# Side-chain replacements in a minibinder against acylphosphatase

The chosen site on acylphosphatase posed a problem of mixed chemistry. Positive side chains and exposed loop backbone lay beside aromatic rings and prolines, so a binder had to cover nonpolar surface while accommodating polar groups that would otherwise bond to water.

Target sequence: MEKAWAHLFIKGRVQGVFFRAFTRNVAVKLGLNGWVKNLYDGSVEAVFEGDKELIGQAIEHCRMGPPGAYVDDIEVTWEGYSGRERGFEVRY

Starting binder, a helical protein of 94 residues: MSIESLLEKLERIARRLQRLLNSGSLTLEDAVEIIRGAFRVQREIERKAKEEGVPLPQEYKELADKIDDLVVAFFEKQDDIDLMFRVLEEVAKE

Here is the predicted structure of the unmutated complex.
């Protein structure tokens, strides 16, 4: 089992559609740590840390998004696991 | 209705939701009705902005984000975020 840390920038109609809550729900169900927040440019920024394969599943859930969302693109940057994330947090 | 009038309607929805949440009197039935109303108004604003070829106003983004936060707070108090998404699926079909 390989662990990792992934940093996402999610673009599209992703604010005002409960994307942050959706992302937290996915992460918690998959046992991932990290956080999610809205950016001023209308995109969503997220971090997942944990099992690399489960992070991949979380990214695909984000690509689909909650009802009402429309994801144009997800920019992903992978890094090594450091254990720095505790739980999963919605940031404001 | 104009985008400006729809924004005023969306603002009234946000204020109603905030008031009911603050008072602790928000029922699930009321929340569903309010969410349905907000979804309709938001989609209408988006549709009109696209038809008119104008960007979505910053006020719209702020109101939509505020309503998101209030709805999440309500369903977190219910300890049932999954129910929130079932409600959203139902509302989005309209």

All structures and effects on binding described here came from computation, not experiment. Each candidate was built from, and compared with, the best design so far, called the template.

## p.Asp69Trp

Binder Asp69, on helix 3, formed a salt bridge with target Arg20 and lay against target Tyr92. With tryptophan there, the candidate scored level with the template. The ring kept the Tyr92 contact, while the salt bridge disappeared and binder Asp68 eased off target Gly16. The charge pair seemed dispensable in this setting.

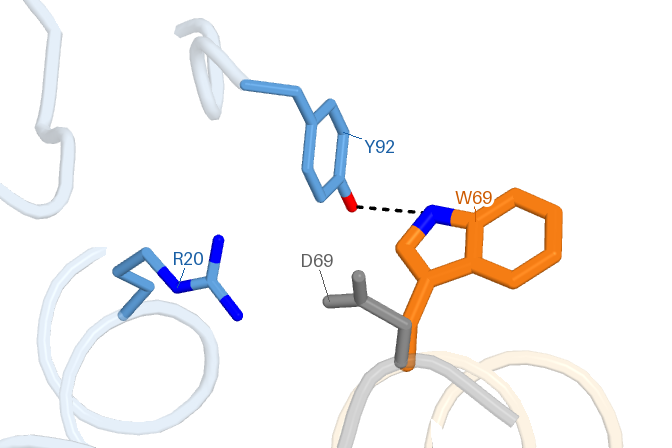
The replacement p.Asp69Trp near target Arg20 and Tyr92, with the old side chain gray, the new one orange and target residues blue. Here and below, any dashes link polar atoms that lie close in one sampled model; some don't hold up in repeat predictions, and the text doesn't count them.

## p.Asp68Ser/p.Leu88Lys

Binder Asp68, on helix 3, hydrogen-bonded to the backbone of target Gly16, Val17 and Phe18 and rested against Gly16 and Phe18. Binder Leu88, on helix 4, also touched Phe18. Replacing both was predicted to impair binding severely, and no reliable complex emerged. A charge beside the aromatic ring may have been costly, but the two effects could not be separated.

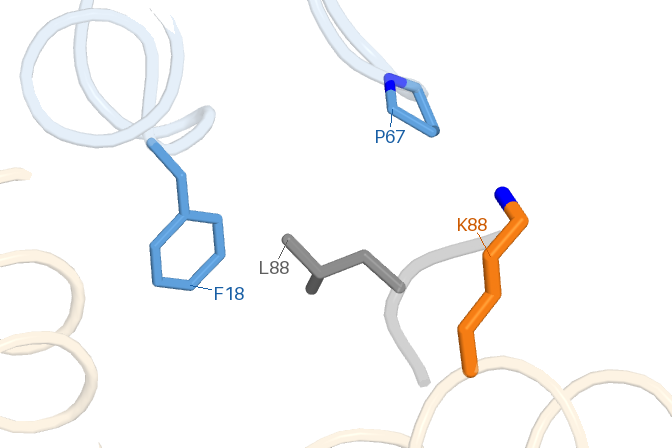
The replacement p.Leu88Lys, overlaid on the earlier design's pose, with target Phe18 and Pro67.

## p.Asp69Asn

An amide took the place of the binder carboxylate that paired with target Arg20 and touched Tyr92. Predicted binding hardly changed. Asn69 only grazed those residues, but binder Arg43 settled against target Arg13, and binder Lys61 bonded to the backbone of target Tyr40. These gains may have offset the lost salt bridge.

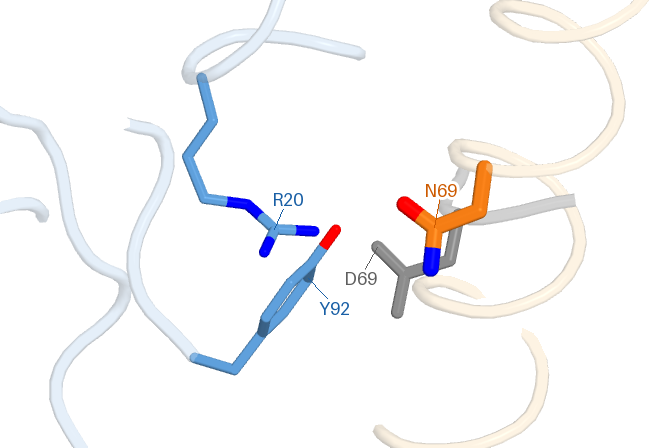
The replacement p.Asp69Asn beside target Arg20 and Tyr92.

## p.Arg43Leu

Binder Arg43, on helix 2, sat close to the like charge of target Arg13. The leucine candidate scored far below the template and had no dependable pose. Removing an apparent repulsion had not helped, and the contacts did not explain why.

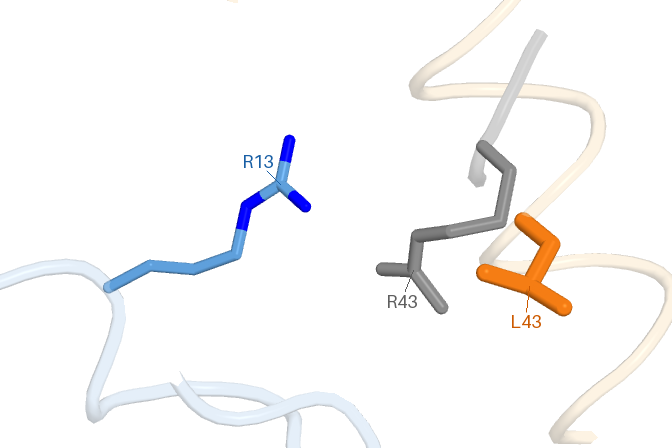
The replacement p.Arg43Leu near target Arg13.

## p.Gln42Arg

Binder Gln42, also on helix 2, hydrogen-bonded to the backbone of target Gly16. Arginine left predicted binding about the same. It made that bond too, suggesting that either long, polar side chain could serve.

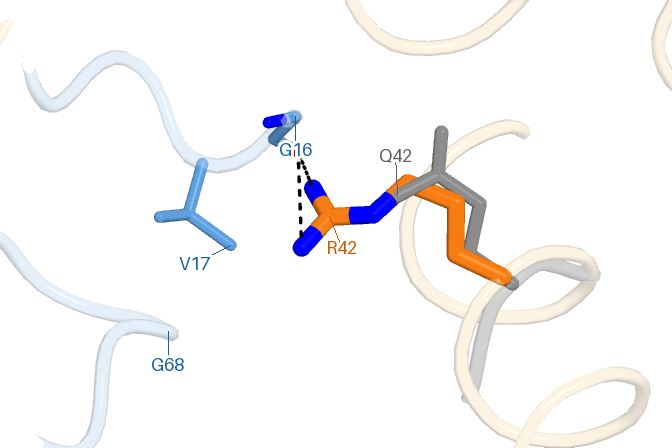
The replacement p.Gln42Arg with target Gly16, Val17 and Gly68.

## p.Lys61Tyr/p.Asp68Ala

Both replacements lay on binder helix 3, where Lys61 had no lasting target contact and Asp68 bonded to the target backbone from Gly16 to Phe18. Together they were predicted to improve binding greatly, and the candidate became the template.

Tyr61 lay against target Gln15, and Ala68 kept contact with target Phe18 without the backbone bonds. Binder Ala64 now touched target Gly16, binder Asp65 bonded to its backbone, and binder Val72 shifted from target Ala21 to Phe18. The tyrosine may have added useful surface, while alanine may have spared the cost of burying a charge. Neither was tested alone.

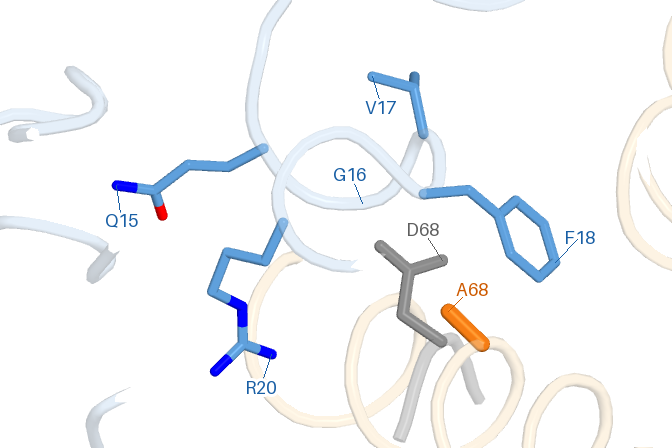
The replacement p.Asp68Ala with target Gln15, Gly16, Val17, Phe18 and Arg20.

## p.Asp69Tyr

In the new template, binder Asp69 still paired with target Arg20 and touched Tyr92. Tyrosine scored far below it. The ring merely brushed Tyr92, the salt bridge was gone, and binder Asp65 lost its bond to target Gly16. Since tryptophan and asparagine had been tolerated earlier, the revised interface may have depended more on Asp69.

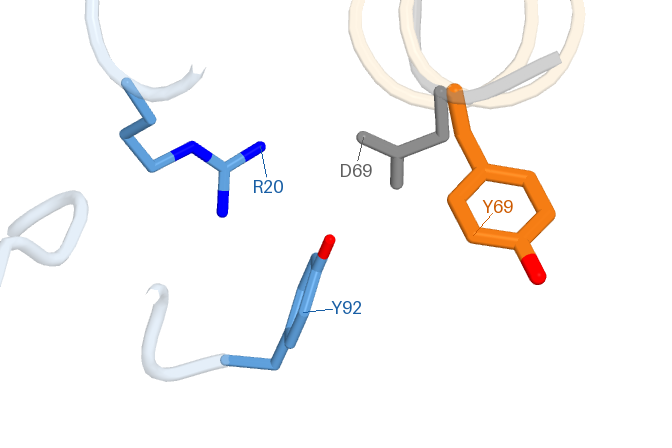
The replacement p.Asp69Tyr beside target Arg20 and Tyr92.

## p.Val71Tyr

Binder Val71, on helix 3, nestled against target Phe18. A large impairment of binding was predicted for tyrosine. It still touched Phe18, and binder Ile35 now did too, so lost contact was not the explanation. The larger, more polar side chain perhaps fitted the space poorly.

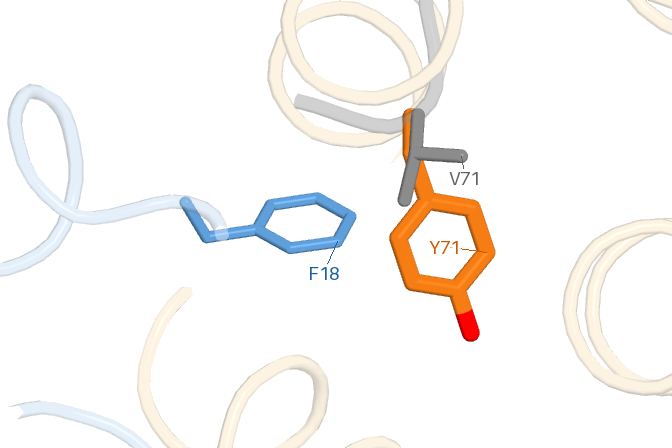
The replacement p.Val71Tyr against target Phe18.

## p.Glu89Arg

Binder Glu89, on helix 4, rested on target Pro67. The charge reversal scored about even with the template. Arginine rested on the same proline, so the contact probably relied on the hydrocarbon stretch that both side chains share.

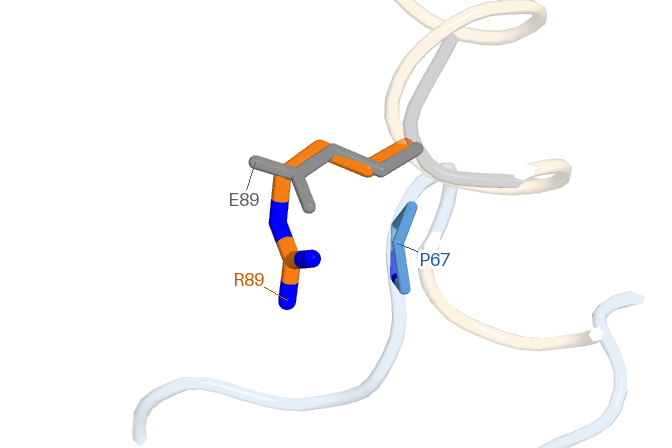
The replacement p.Glu89Arg at target Pro67.

## p.Val72Tyr

Binder Val72 was another helix 3 partner of target Phe18. Tyrosine here was predicted to impair binding sharply. It left Phe18, lay against target Ala21 and hydrogen-bonded to target Arg24. The new bond apparently could not make up for losing a compact fit at the aromatic ring.

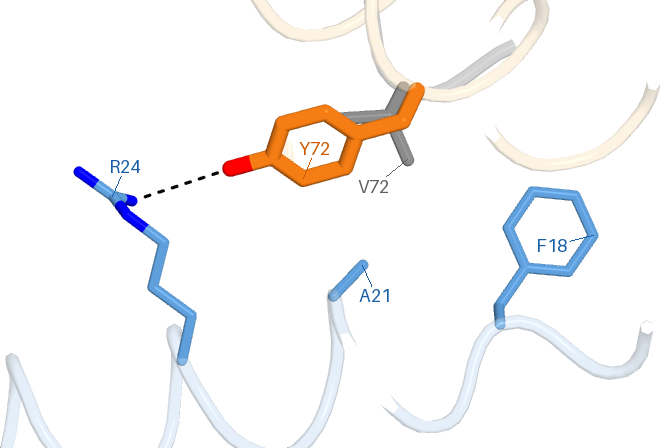
The replacement p.Val72Tyr with target Phe18, Ala21 and Arg24.

## p.Asp69Gly/p.Phe85Leu

Binder Asp69 engaged target Arg20 and Tyr92, while binder Phe85, on helix 4, covered Ala21, Phe22 and Asn25 of a target helix. The double replacement scored far below the template. Gly69 made no persistent contact, Leu85 reached only Phe22, and binder Asp65 lost its bond to target Gly16. The missing salt bridge, the reduced coverage or glycine's tendency to loosen helices could each have contributed.

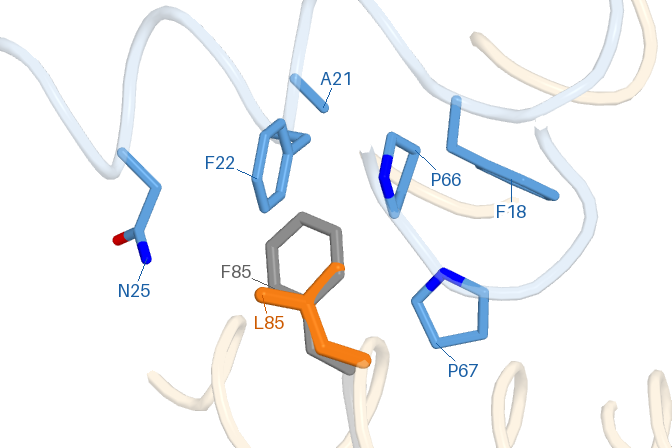
The replacement p.Phe85Leu with target Phe18, Ala21, Phe22, Asn25, Pro66 and Pro67.

## p.Asp69Gln

Here glutamine replaced the binder's partner for target Arg20 and Tyr92. The candidate scored below the template. Gln69 scarcely reached Arg20, and although binder Tyr61 gained contact with target Gly42, the bond from binder Asp65 to target Gly16 vanished again. In this template, Asp69 may have helped hold helix 3 in position against the loop.

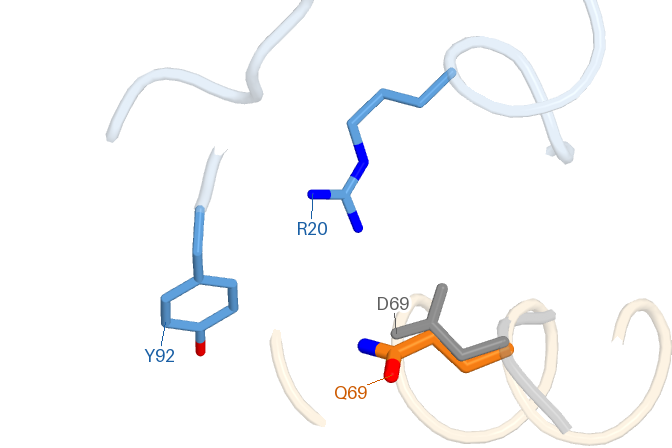
The replacement p.Asp69Gln beside target Arg20 and Tyr92.

## p.Val71Lys

Lysine was substituted for the binder valine that lay against target Phe18. It was predicted to impair binding heavily, and the binder could not be placed with confidence. Together with the tyrosine result, this suggested that the position suited a small, nonpolar side chain.

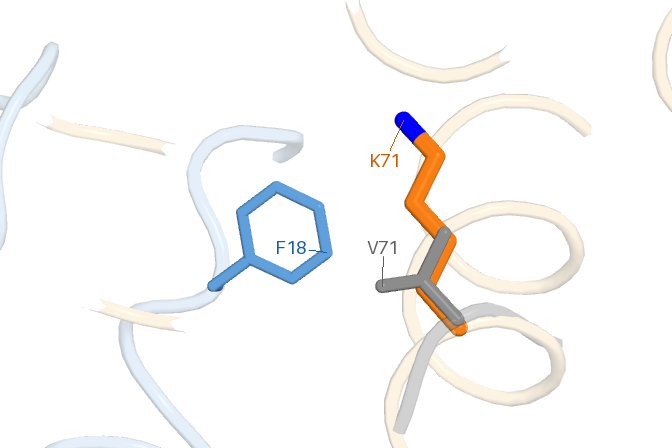
The replacement p.Val71Lys near target Phe18.

## p.Asp65Asn

Binder Asp65, on helix 3, formed a salt bridge with target Arg20 and hydrogen-bonded to target Asn38 and the Gly16 backbone. Asparagine was predicted to improve binding and was carried forward.

Asn65 gave up the salt bridge, kept the hydrogen bonds and added another to target Gln15. Binder Tyr61 reached target Gly42 and binder Val72 regained target Ala21, while binder Ala64 left Gly16. An amide both donates and accepts hydrogen bonds, which probably suited these polar neighbors better than a carboxylate that only accepts them.

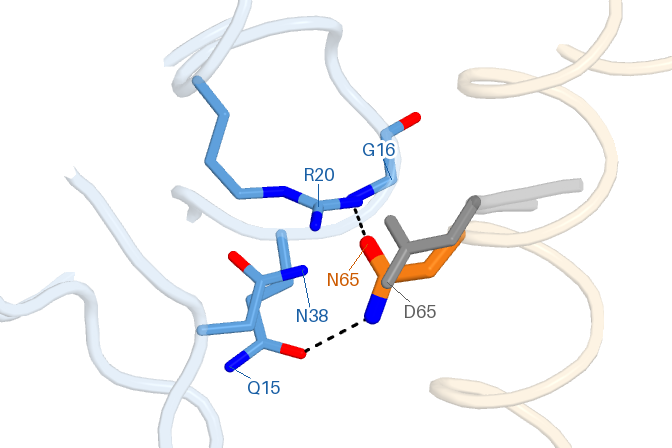
The replacement p.Asp65Asn among target Gln15, Gly16, Arg20 and Asn38.

## p.Ala68Trp/p.Phe85Asn

Binder Ala68 touched target Phe18, and binder Phe85 spanned target Ala21, Phe22, Asn25 and Pro66. This candidate scored far below the template, with no credible bound arrangement. Tryptophan may have crowded the loop, and asparagine may have left nonpolar surface uncovered, but either could have been responsible.

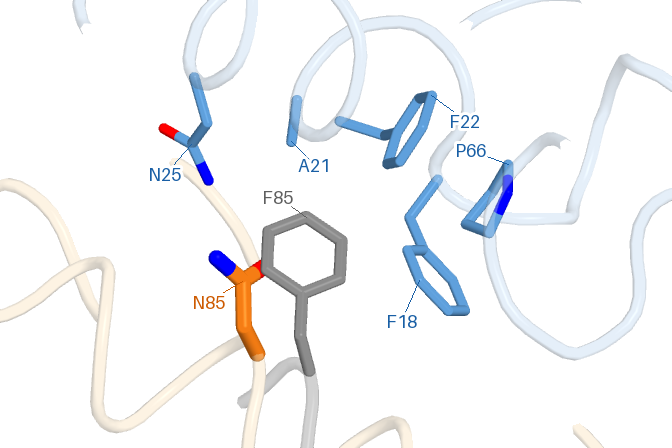
The replacement p.Phe85Asn with target Phe18, Ala21, Phe22, Asn25 and Pro66.

## p.Phe39Asn

Binder Phe39, on helix 2, leaned against target Phe18. With asparagine the candidate scored above the template and took its place. Asn39 no longer touched Phe18 and made only glancing contact with target Arg13. Relief of crowding was possible, but the contacts offered no clear explanation.

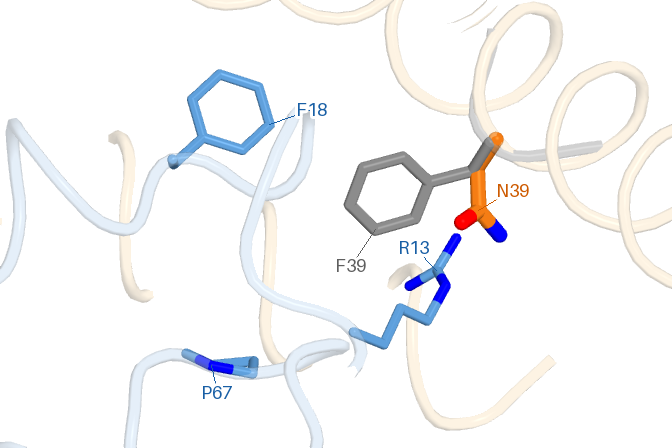
The replacement p.Phe39Asn with target Arg13, Phe18 and Pro67.

## p.Gln42Met

Binder Gln42 still hydrogen-bonded to the backbone of target Gly16. Methionine was predicted to impair binding. It lay against Gly16 without that bond, although binder Glu76 gained a salt bridge with target Arg24. Since arginine had kept the bond and been tolerated, the backbone probably needed a polar partner here.

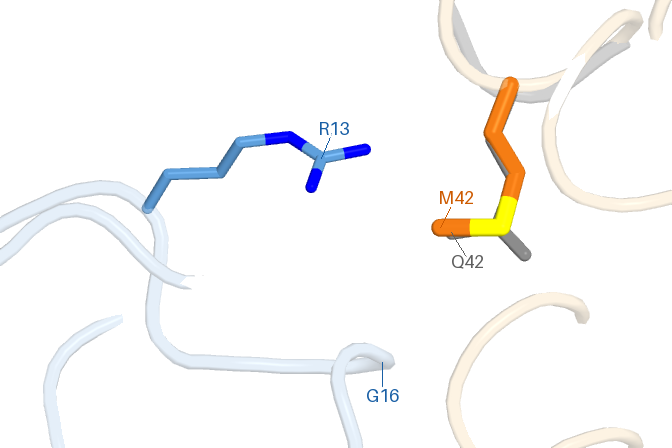
The replacement p.Gln42Met near target Arg13 and Gly16.

## p.Gln42Met/p.Pro55Glu

The same replacement of the binder's Gly16-bonding glutamine was combined with one at Pro55, a binder loop residue with no regular target contact. The pair scored far below the template. Met42 again only rested on target Gly16, Glu55 did not engage the target, and binder Ala92 lost contact with target Pro67. The drop exceeded that for methionine alone, perhaps because the rigid proline had helped orient the helices.

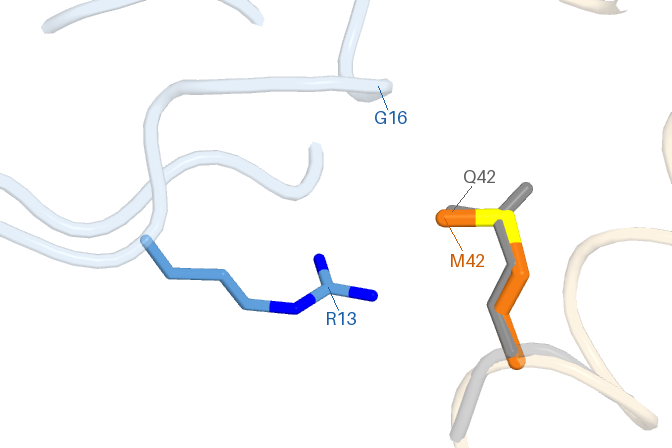
The replacement p.Gln42Met from the paired candidate, with target Arg13 and Gly16.

## p.Ala92Val

Binder Ala92, on helix 4, touched target Pro67. Valine made no appreciable difference to predicted binding, so the template stood. It kept the same contact, and its extra bulk seemed to add little.

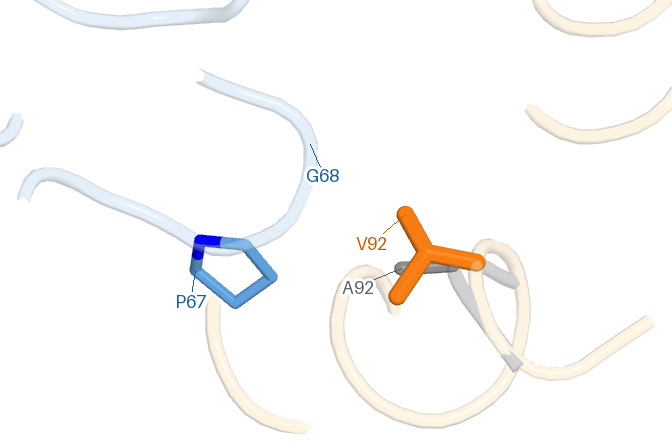
The replacement p.Ala92Val beside target Pro67 and Gly68.

## What the target wanted from a binder

The best design carried p.Phe39Asn/p.Lys61Tyr/p.Asp65Asn/p.Asp68Ala. It scored far above the starting binder, and its interface was modelled with confidence.

Final sequence: MSIESLLEKLERIARRLQRLLNSGSLTLEDAVEIIRGANRVQREIERKAKEEGVPLPQEYYELANKIADLVVAFFEKQDDIDLMFRVLEEVAKE

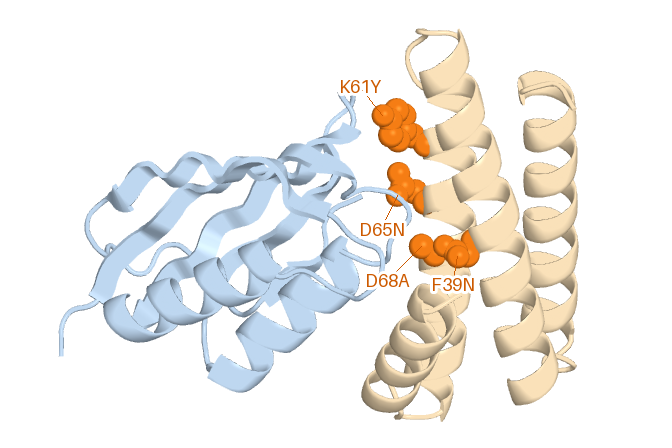
The final complex, with the target pale blue, the binder pale orange and side chains that differ from the start as orange spheres.

The predictions favored a close, nonpolar enclosure for target Phe18, supplied by binder Ala68, Val71, Val72, Met84 and Leu88. Valine was preferred to tyrosine at 71 and 72, and to lysine at 71, while position 39 did better with asparagine than with another ring. Binder Phe85 covered the adjoining target helix and Pro66. Both candidates that shrank it fared poorly, though each carried a second replacement. Positions 89 and 92, at target Pro67, tolerated the changes tried.

Along the target's Gln15 and Gly16, the predictions favored hydrogen-bonding side chains: glutamine or arginine at binder position 42 and a neutral amide at 65. Binder Tyr61 lay against Gln15, and its benefit was seen only jointly with Ala68.

Charge had to be judged position by position. The best design kept salt bridges from binder Glu46, Asp69 and Asp82 to target Arg13, Arg20 and Lys29, respectively. Only Asp69 was varied, and it was favored once Tyr61 and Ala68 were present. The predictions argued against bulk or charge beside target Phe18, against a nonpolar side chain at binder position 42, and against trading binder Arg43 for leucine merely because it faced a like charge.